# Side-chain swaps in a minibinder against QueH

The site on the bacterial epoxyqueuosine reductase QueH poses a problem of mixed chemistry: acidic and basic side chains lie beside a proline, a tryptophan and exposed loop backbone. A binder must cover the nonpolar surfaces while compensating polar groups for the water they lose. All structures and binding outcomes here were computed, not measured.

Target sequence: MKKKFQLEVPGGATRVLLHTCCAPCSSAIIECLMQNGITPVIFYFNPNIYPEEEYIIRKEECSRYARSLGLEIVDGDYDHEEWRCRMKGMEQEPERGGRCLRCFKMRLLETARYAHEHGFGVIATTLASSRWKSLEQIEEAGRYACEKYPDVTYWKQNWRKGGLSERRISIIKEYQFYNQQYCGCEFSMRKEE

Starting binder sequence: GSDDDEEDDEEDEYADRIYKILLRLYYALRRELAKNGGKDPVLKYLLRVVQKIMDRLKRNAGN

Structure prediction before any mutation:
């Protein structure tokens, strides 16, 4: 039983600050990091999620998973009105358009700020596990964030590879995670058709 | 198995390419609409159609 998905973490870091969007998306990534001797600290900052009920459910699922593994989770700010203000003028934009990029920049910038202030040299994000979200936009947001905090490196890893998708399915069944229906953003809610 | 990963990558690449083309068209139509104060009914219609196609592509990829 040898499972080998070897990671090349920037600078050989043994701790990373992991921006986490949801428990299902993060679960296999967190396990993979720990199997490679890398301790993630979970950074939960997702002001995009609406309504607040949905935010609470997703946050509590991440907390339950982190606690089960003995991991630290940082509870980021939830100010959806500020998020809305920053998205003003982009409400009608399609997915993977300007709103999504700005949303990723806001979330990764705060992750980089926290990393800078708390001595993390490396950040990553579970957003990069999505098969639909634009990896290009996420990488751009990581570069943007780390230009503001140059002592922090954004680790651009494709978390969709290496059997992690299959492992994610198994973990979802084990933990009976909440079944999410949209990315969390109110402007991405499923439209009737 | 391993074939599933390769098939997913090829389908993701195709869907990604098509969506990128539609996204470029979406913004080109928005720029043209903005030149006439947002009033051209043909451009409004085209924008709506492109958005619907993009939404449909998103739903299919999300399965």
């Amino acid at each position: 039983m040898k499972k080998k998905f070897q990671l090349e973490v920037p600078g050989g870091a043994t701790r990373v600050l992991l921006h986490t969007c949801c428990a299902p998306c993060s679960s296999a990534i967190i396990e993979c990091l720990m199997q490679n001797g890398i301790t993630p600290v979970i950074f939960y900052f997702n002001p995009n999620i609406y309504p607040e009920e949905e935010y609470i459910i997703r946050k509590e699922e991440c907390s339950r998973y982190a606690r089960s593994l003995g991991l630290e989770i940082v509870d980021g700010d939830y100010d959806h009105e500020e998020w809305r203000c920053r998205m003003k003028g982009m409400e009608q934009e399609p997915e993977r358009g300007g709103r999504c990029l700005r949303c990723f920049k806001m979330r990764l910038l705060e992750t980089a700020r926290y990393a800078h202030e708390h001595g993390f040299g490396v950040i990553a994000t579970t957003l990069a596990s999505s098969r639909w979200k634009s990896l290009e936009q996420i990488e751009e947001a990581g570069r943007y964030a780390c230009e503001k905090y140059p002592d922090v490196t954004y680790w651009k890893q494709n978390w969709r590879k290496g059997g992690l998708s299959e492992r994610r399915i198994s973990i979802i069944k084990e933990y009976q995670f909440y079944n999410q229906q949209y990315c969390g953003c109110e402007f991405s809610m499923r439209k009737e058709e | 198995g391993s074939d599933d990963d390769e098939e997913d990558d090829e389908e993701d690449e195709y869907a990604d390419r098509i969506y990128k083309i539609l996204l470029r068209l979406y913004y080109a139509l928005r720029r043209e609409l903005a030149k006439n104060g947002g009033k051209d009914p043909v451009l409004k219609y085209l924008l709506r159609v492109v958005q619907k196609i993009m939404d449909r592509l998103k739903r299919n990829a999300g399965n």

The binder had two helices and 63 residues, so higher residue numbers always denote the target. The starting design was the first running best, and swaps were carried forward only where stated.

## Trial 1: K58L+A61M

On binder helix 2, K58 formed a salt bridge with target E95 and hydrogen-bonded to the S188 backbone. Both K58 and A61 touched W132. The predicted outcome for target engagement was an improvement, and both swaps were kept. In a shifted pose, L58 lay against E95 and W132, while M61 met R131 through packing and a backbone hydrogen bond. Added nonpolar contact may have outweighed the lost charge pair.

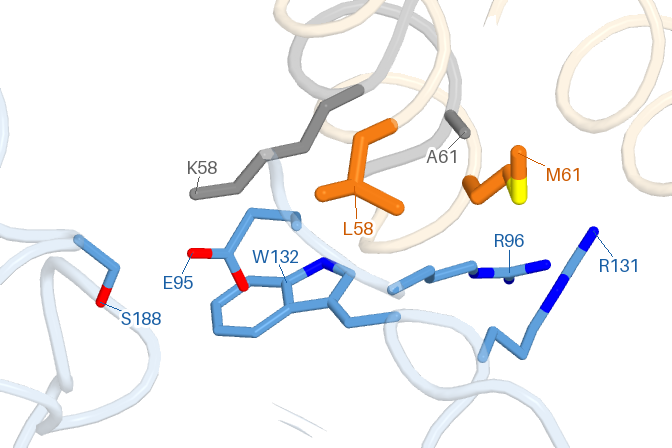
K58L+A61M is shown with old side chains gray, new ones orange, and target E95, R96, R131, W132 and S188 blue. Only one of the repeated predictions is pictured each time, with dashes for its possible hydrogen bonds; only those that persist from model to model count as bonds in the text.

## Trial 2: D8E+Y26W

On helix 1, D8 by now had no lasting partner, and Y26 rested on target P94. In predicted binding, the pair improved on the running best and was carried forward. E8 formed a salt bridge with R131, and W26 spread across Q92, E93 and P94. Either the longer acid or the broader ring could account for the gain.

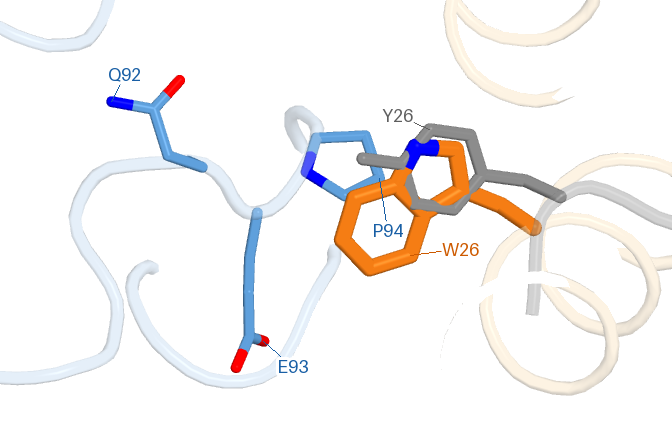
Y26W is shown beside target Q92, E93 and P94.

## Trial 3: E6D+E7Y+D55R

E6 and E7 on helix 1 and D55 on helix 2 made no persistent target contact. The variant was predicted to engage QueH about as tightly as the running best, which stayed unchanged. The replacements also found no partners, probably explaining the tolerance.

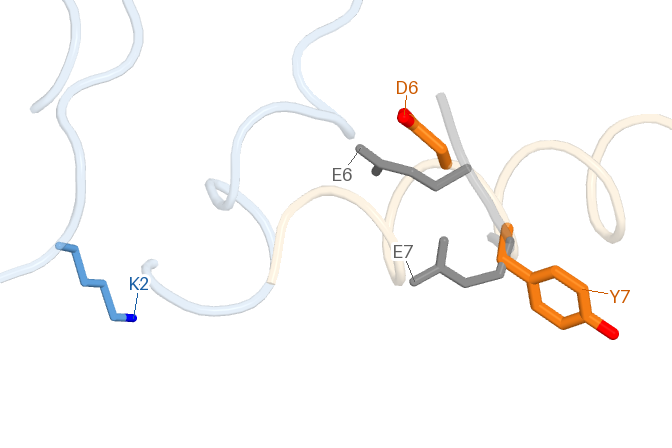
E6D+E7Y is shown with target K2.

## Trial 4: Y19F+R59K

Y19 on helix 1 lay against target E95 and R96 and hydrogen-bonded to the E95 backbone, whereas R59 on helix 2 was unengaged. These swaps were predicted to compromise binding. F19 retained only R96, and K59 grazed W132. Losing the tyrosine hydroxyl was the likelier cause, though it was not tested alone.

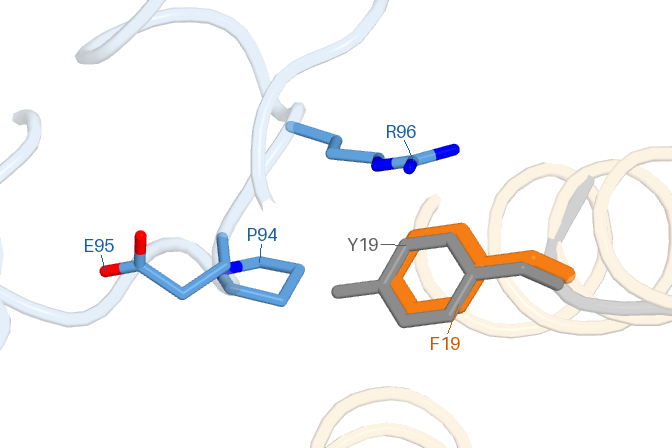
Y19F is shown near target P94, E95 and R96.

## Trial 5: D16N+D55R+N63P

D16 on helix 1 formed a salt bridge with target R96, while D55 and the terminal N63 lacked partners. The variant behaved as an improved binder in the prediction and became the running best. N16 hydrogen-bonded to R96, P63 settled against W132, and R55 stayed free. The unchanged R59 now paired with E95, touched W132 and bonded to the S188 backbone. The rigid proline may have organized this end of the binder.

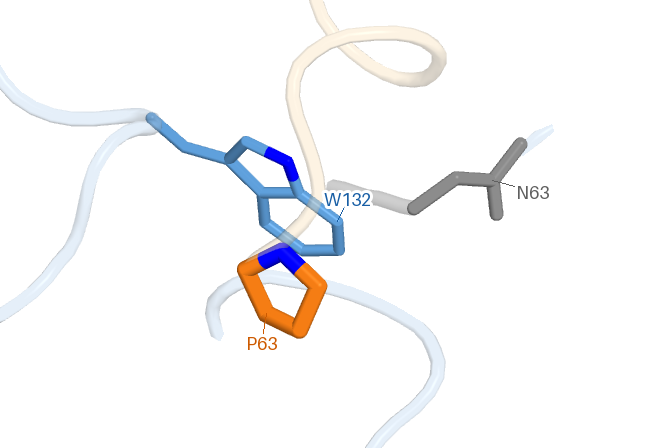
N63P is shown at target W132, with the old binder laid onto the new pose.

## Trial 6: Y27M+P63T

Y27 on helix 1 leaned on target E93 and hydrogen-bonded to it and to the G98 backbone, while P63 touched W132. The predicted outcome was a large loss of engagement. M27 only brushed E93, T63 left W132, and binder R59 and M61 lost their polar contacts. Weakening two separate patches plausibly explained the severity.

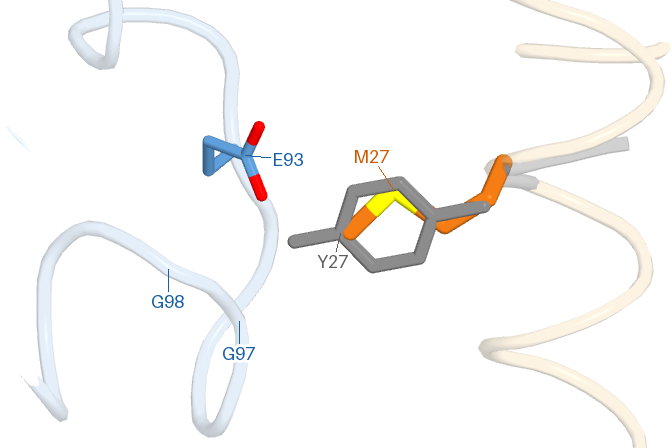
Y27M is shown with target E93, G97 and G98.

## Trial 7: Y27F+R30S+P63A

Y27 shared target E93 with R30, which formed a salt bridge one helical turn away, and P63 rested on W132. In predicted binding, this was a step backward from the running best. F27 contacted E93 and G97 without hydrogen bonds, S30 and A63 were unengaged, and R59 and M61 again lost polar contacts. Retaining a ring may have softened the loss relative to methionine, although the accompanying swaps differed.

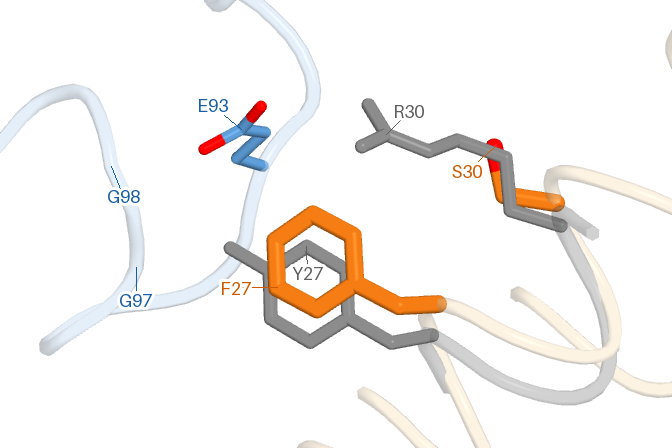
Y27F+R30S is shown beside target E93, G97 and G98.

## Trial 8: Y27K+K52R+G62M

Y27 bridged target E93 and G98, K52 on helix 2 was free, and the backbone of G62 in the tail bonded to W132. The variant was predicted to engage far less tightly than the running best. R52 paired with E193 and M62 touched W132, but K27 found no partner. Binder Q51 lost P94, and R59 lost E95 and W132. A flexible positive charge apparently could not replace tyrosine, even near a glutamate.

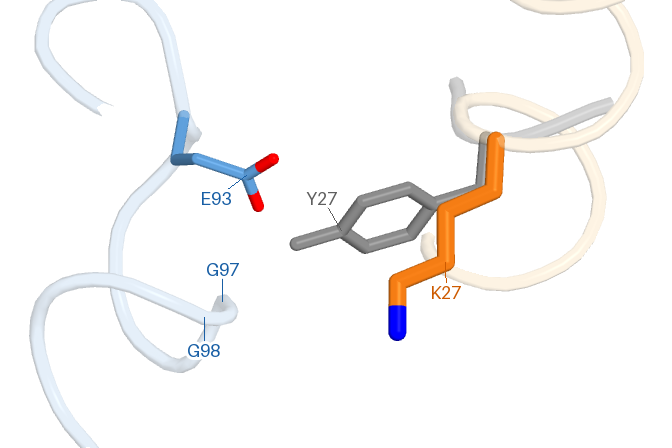
Y27K is shown near target E93, G97 and G98.

## Trial 9: Y19L+L23Y

Y19 held target E95 and R96, and L23, one turn along helix 1, touched P94. These swaps were expected to compromise binding severely. L19 kept only R96. Y23 took over the hydrogen bonds to E93 and G98, which Y27 lost. The new tyrosine thus seemed to compete for occupied partners while the E95 backbone bond was forfeited.

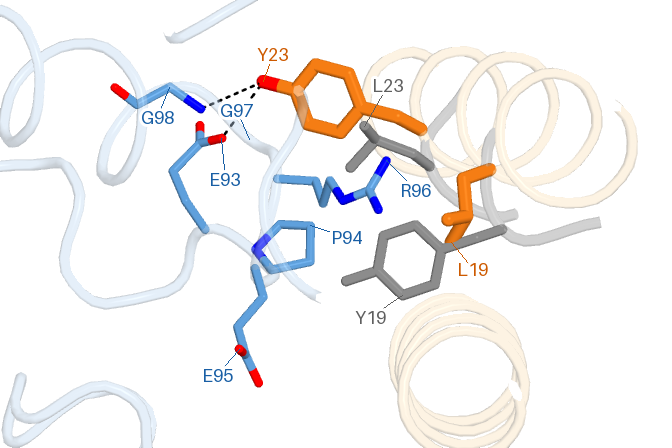
Y19L+L23Y is shown along target residues E93 to G98.

## Trial 10: W26Y+K52R

W26 covered target Q92, E93 and P94, whereas K52 had no partner. The variant behaved as a badly compromised binder in the prediction. Y26 reached only P94, and R52 touched E193. The smaller ring was a plausible cause, but Q51 and R59 lost the same contacts as in trial 8, so the shared K52R may have contributed.

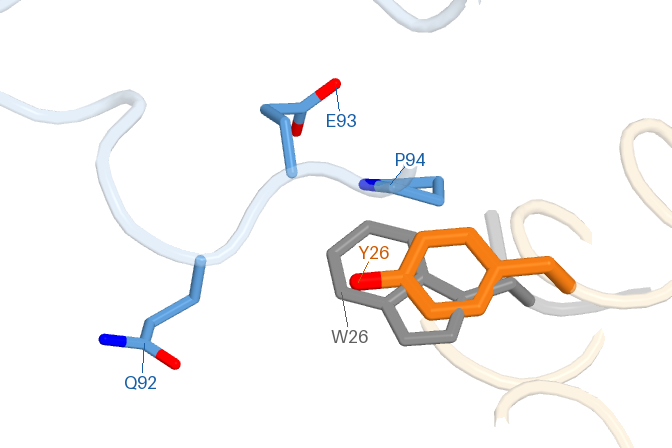
W26Y is shown with target Q92, E93 and P94.

## Trial 11: D5K+R55Y+L58Y

D5 on helix 1 sat near the like-charged target E166, and R55 was free. L58 nestled among E95, R96 and W132, with a backbone hydrogen bond to W132. The computed outcome was a large loss of engagement. K5 contacted E166, Y55 skimmed S188 and R190, and Y58 gave up R96 and the backbone bond. The pose moved and R59 disengaged, suggesting that added bulk outweighed any relief of charge repulsion.

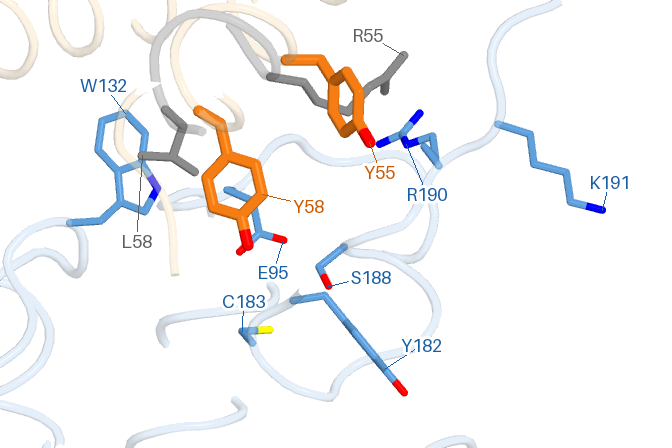
R55Y+L58Y is shown among target residues including E95, W132, S188 and R190.

## Trial 12: K52H+R59H+G62Y

K52 was unengaged, R59 linked target E95, W132 and S188, and G62 bonded to W132. Predicted binding fell behind that of the running best. H52 stayed free, H59 kept only W132, and Y62 added packing against R131 and W132 while M61 and P63 lost their contacts. Histidine, shorter and mostly neutral, probably could not reproduce arginine's polar interactions.

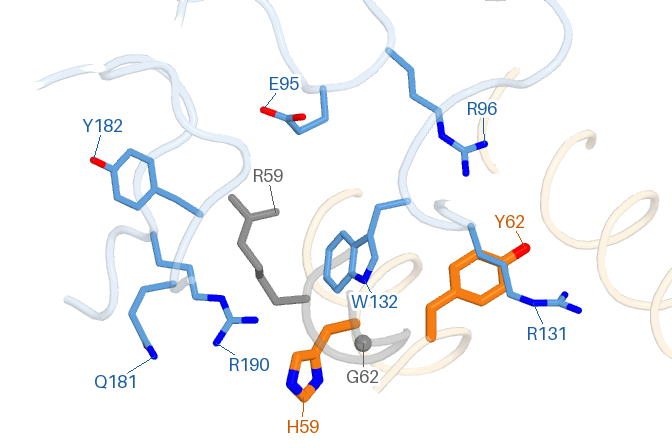
R59H+G62Y is shown among target residues including E95, R131 and W132.

## Trial 13: R30H+Q51I+M61Y

R30 paired with target E93, Q51 on helix 2 touched P94 and bonded to the Q92 backbone, and the M61 backbone bonded to R131. The variant was predicted to engage less tightly than the running best. H30 scarcely reached Q92, I51 kept only P94, and Y61 lay against R131 and W132. The pose shifted and R59 detached. The new packing seemingly did not repay the lost polar bonds.

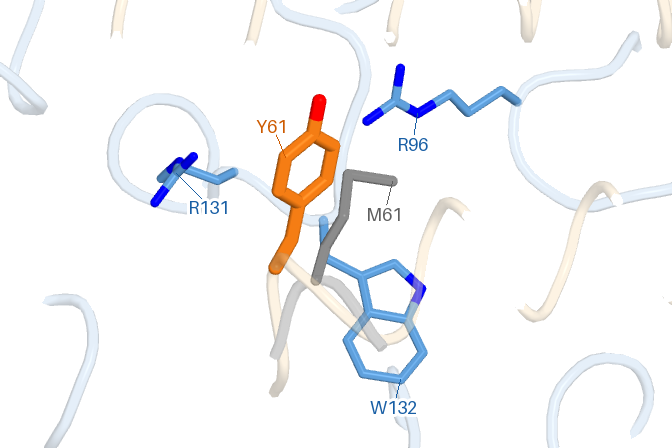
M61Y is shown beside target R96, R131 and W132.

## Trial 14: L23Y+M54R+M61D

L23 and M54 met target P94 from different helices, and M61 bonded to R131 through its backbone. These swaps were predicted to impair binding greatly. The model could not place the binder reliably, so no contacts explained the result. Crowding the proline with bulk and charge was one possibility.

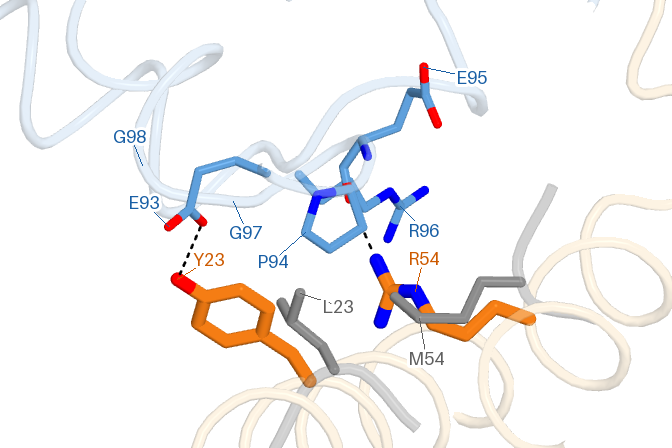
L23Y+M54R is shown along target residues E93 to G98.

## Trial 15: K52Y+L58Y

K52 lacked a partner, while L58 contacted target E95, R96 and W132. The variant behaved as a much weaker binder in the prediction. Y52 remained free, Y58 lost R96 and the backbone bond to W132, and R59 disengaged as the pose moved. This repeat of trial 11 strengthened the inference that tyrosine fitted poorly at position 58.

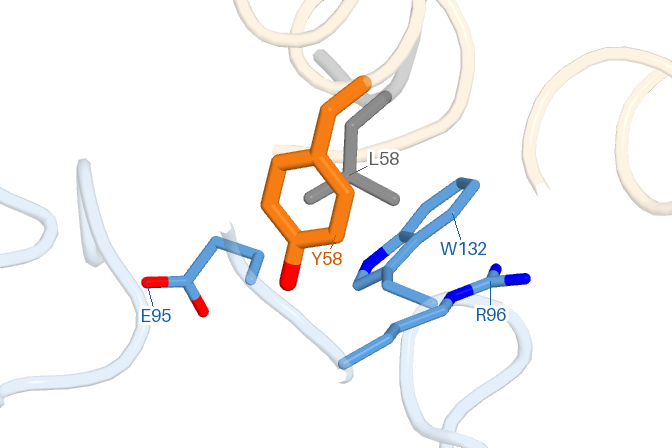
L58Y is shown with target E95, R96 and W132.

## Trial 16: K52R+R59P

K52 was free, and R59 held target E95, W132 and S188. The predicted outcome for engagement was a loss. In a shifted pose, R52 grazed E193, P59 grazed W132, and binder residues 61 to 63 lost their contacts. Besides removing the charge, proline probably distorted the end of helix 2.

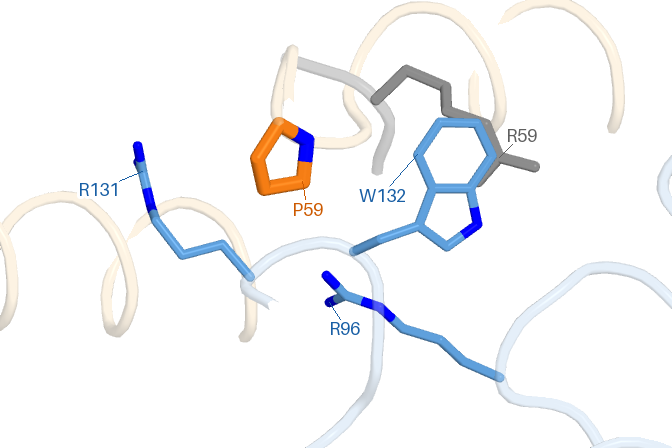
R59P is shown near target R96, R131 and W132, with the old binder laid onto the new pose.

## The overall best design

The best design came from trial 5 and carried D8E+D16N+Y26W+D55R+K58L+A61M+N63P. It was predicted to bind far better than the start, with a confidently modelled interface, although E8 and R55 made no lasting contact in it.

Final binder sequence: GSDDDEEEDEEDEYANRIYKILLRLWYALRRELAKNGGKDPVLKYLLRVVQKIMRRLLRNMGP

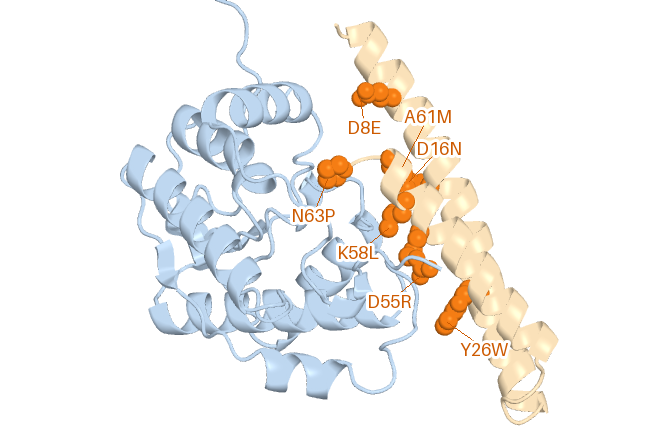
The final complex is shown with the target pale blue, the binder pale orange and side chains that differ from the start as orange spheres.

## What this target wants from a binder

The predictions favored a grip on the target's Q92 to G98 stretch together with contact at R131 and W132. Because swaps were always grouped, preferences at single positions remain inferences.

On helix 1, the favored residues were a broad tryptophan at 26, hydrogen-bonding tyrosines at 19 and 27, and arginine at 30 facing E93, supported by D12 at R131 and N16 at R96. Nonpolar L23 and M54 surrounded target P94 along with Q51, which also bonded to the Q92 backbone. Near W132, the models favored a compact leucine at 58, an arginine at 59 able to reach E95 and S188, and a tail offering backbone hydrogen bonds and a terminal proline.

The predictions disfavored designs that removed the hydroxyl at 19 or 27, shrank the ring at 26, put tyrosine at 23 or 58, or replaced arginine at 30 or 59. New peripheral contacts, such as those to E166 or E193, did not make up for losses at the center of the interface.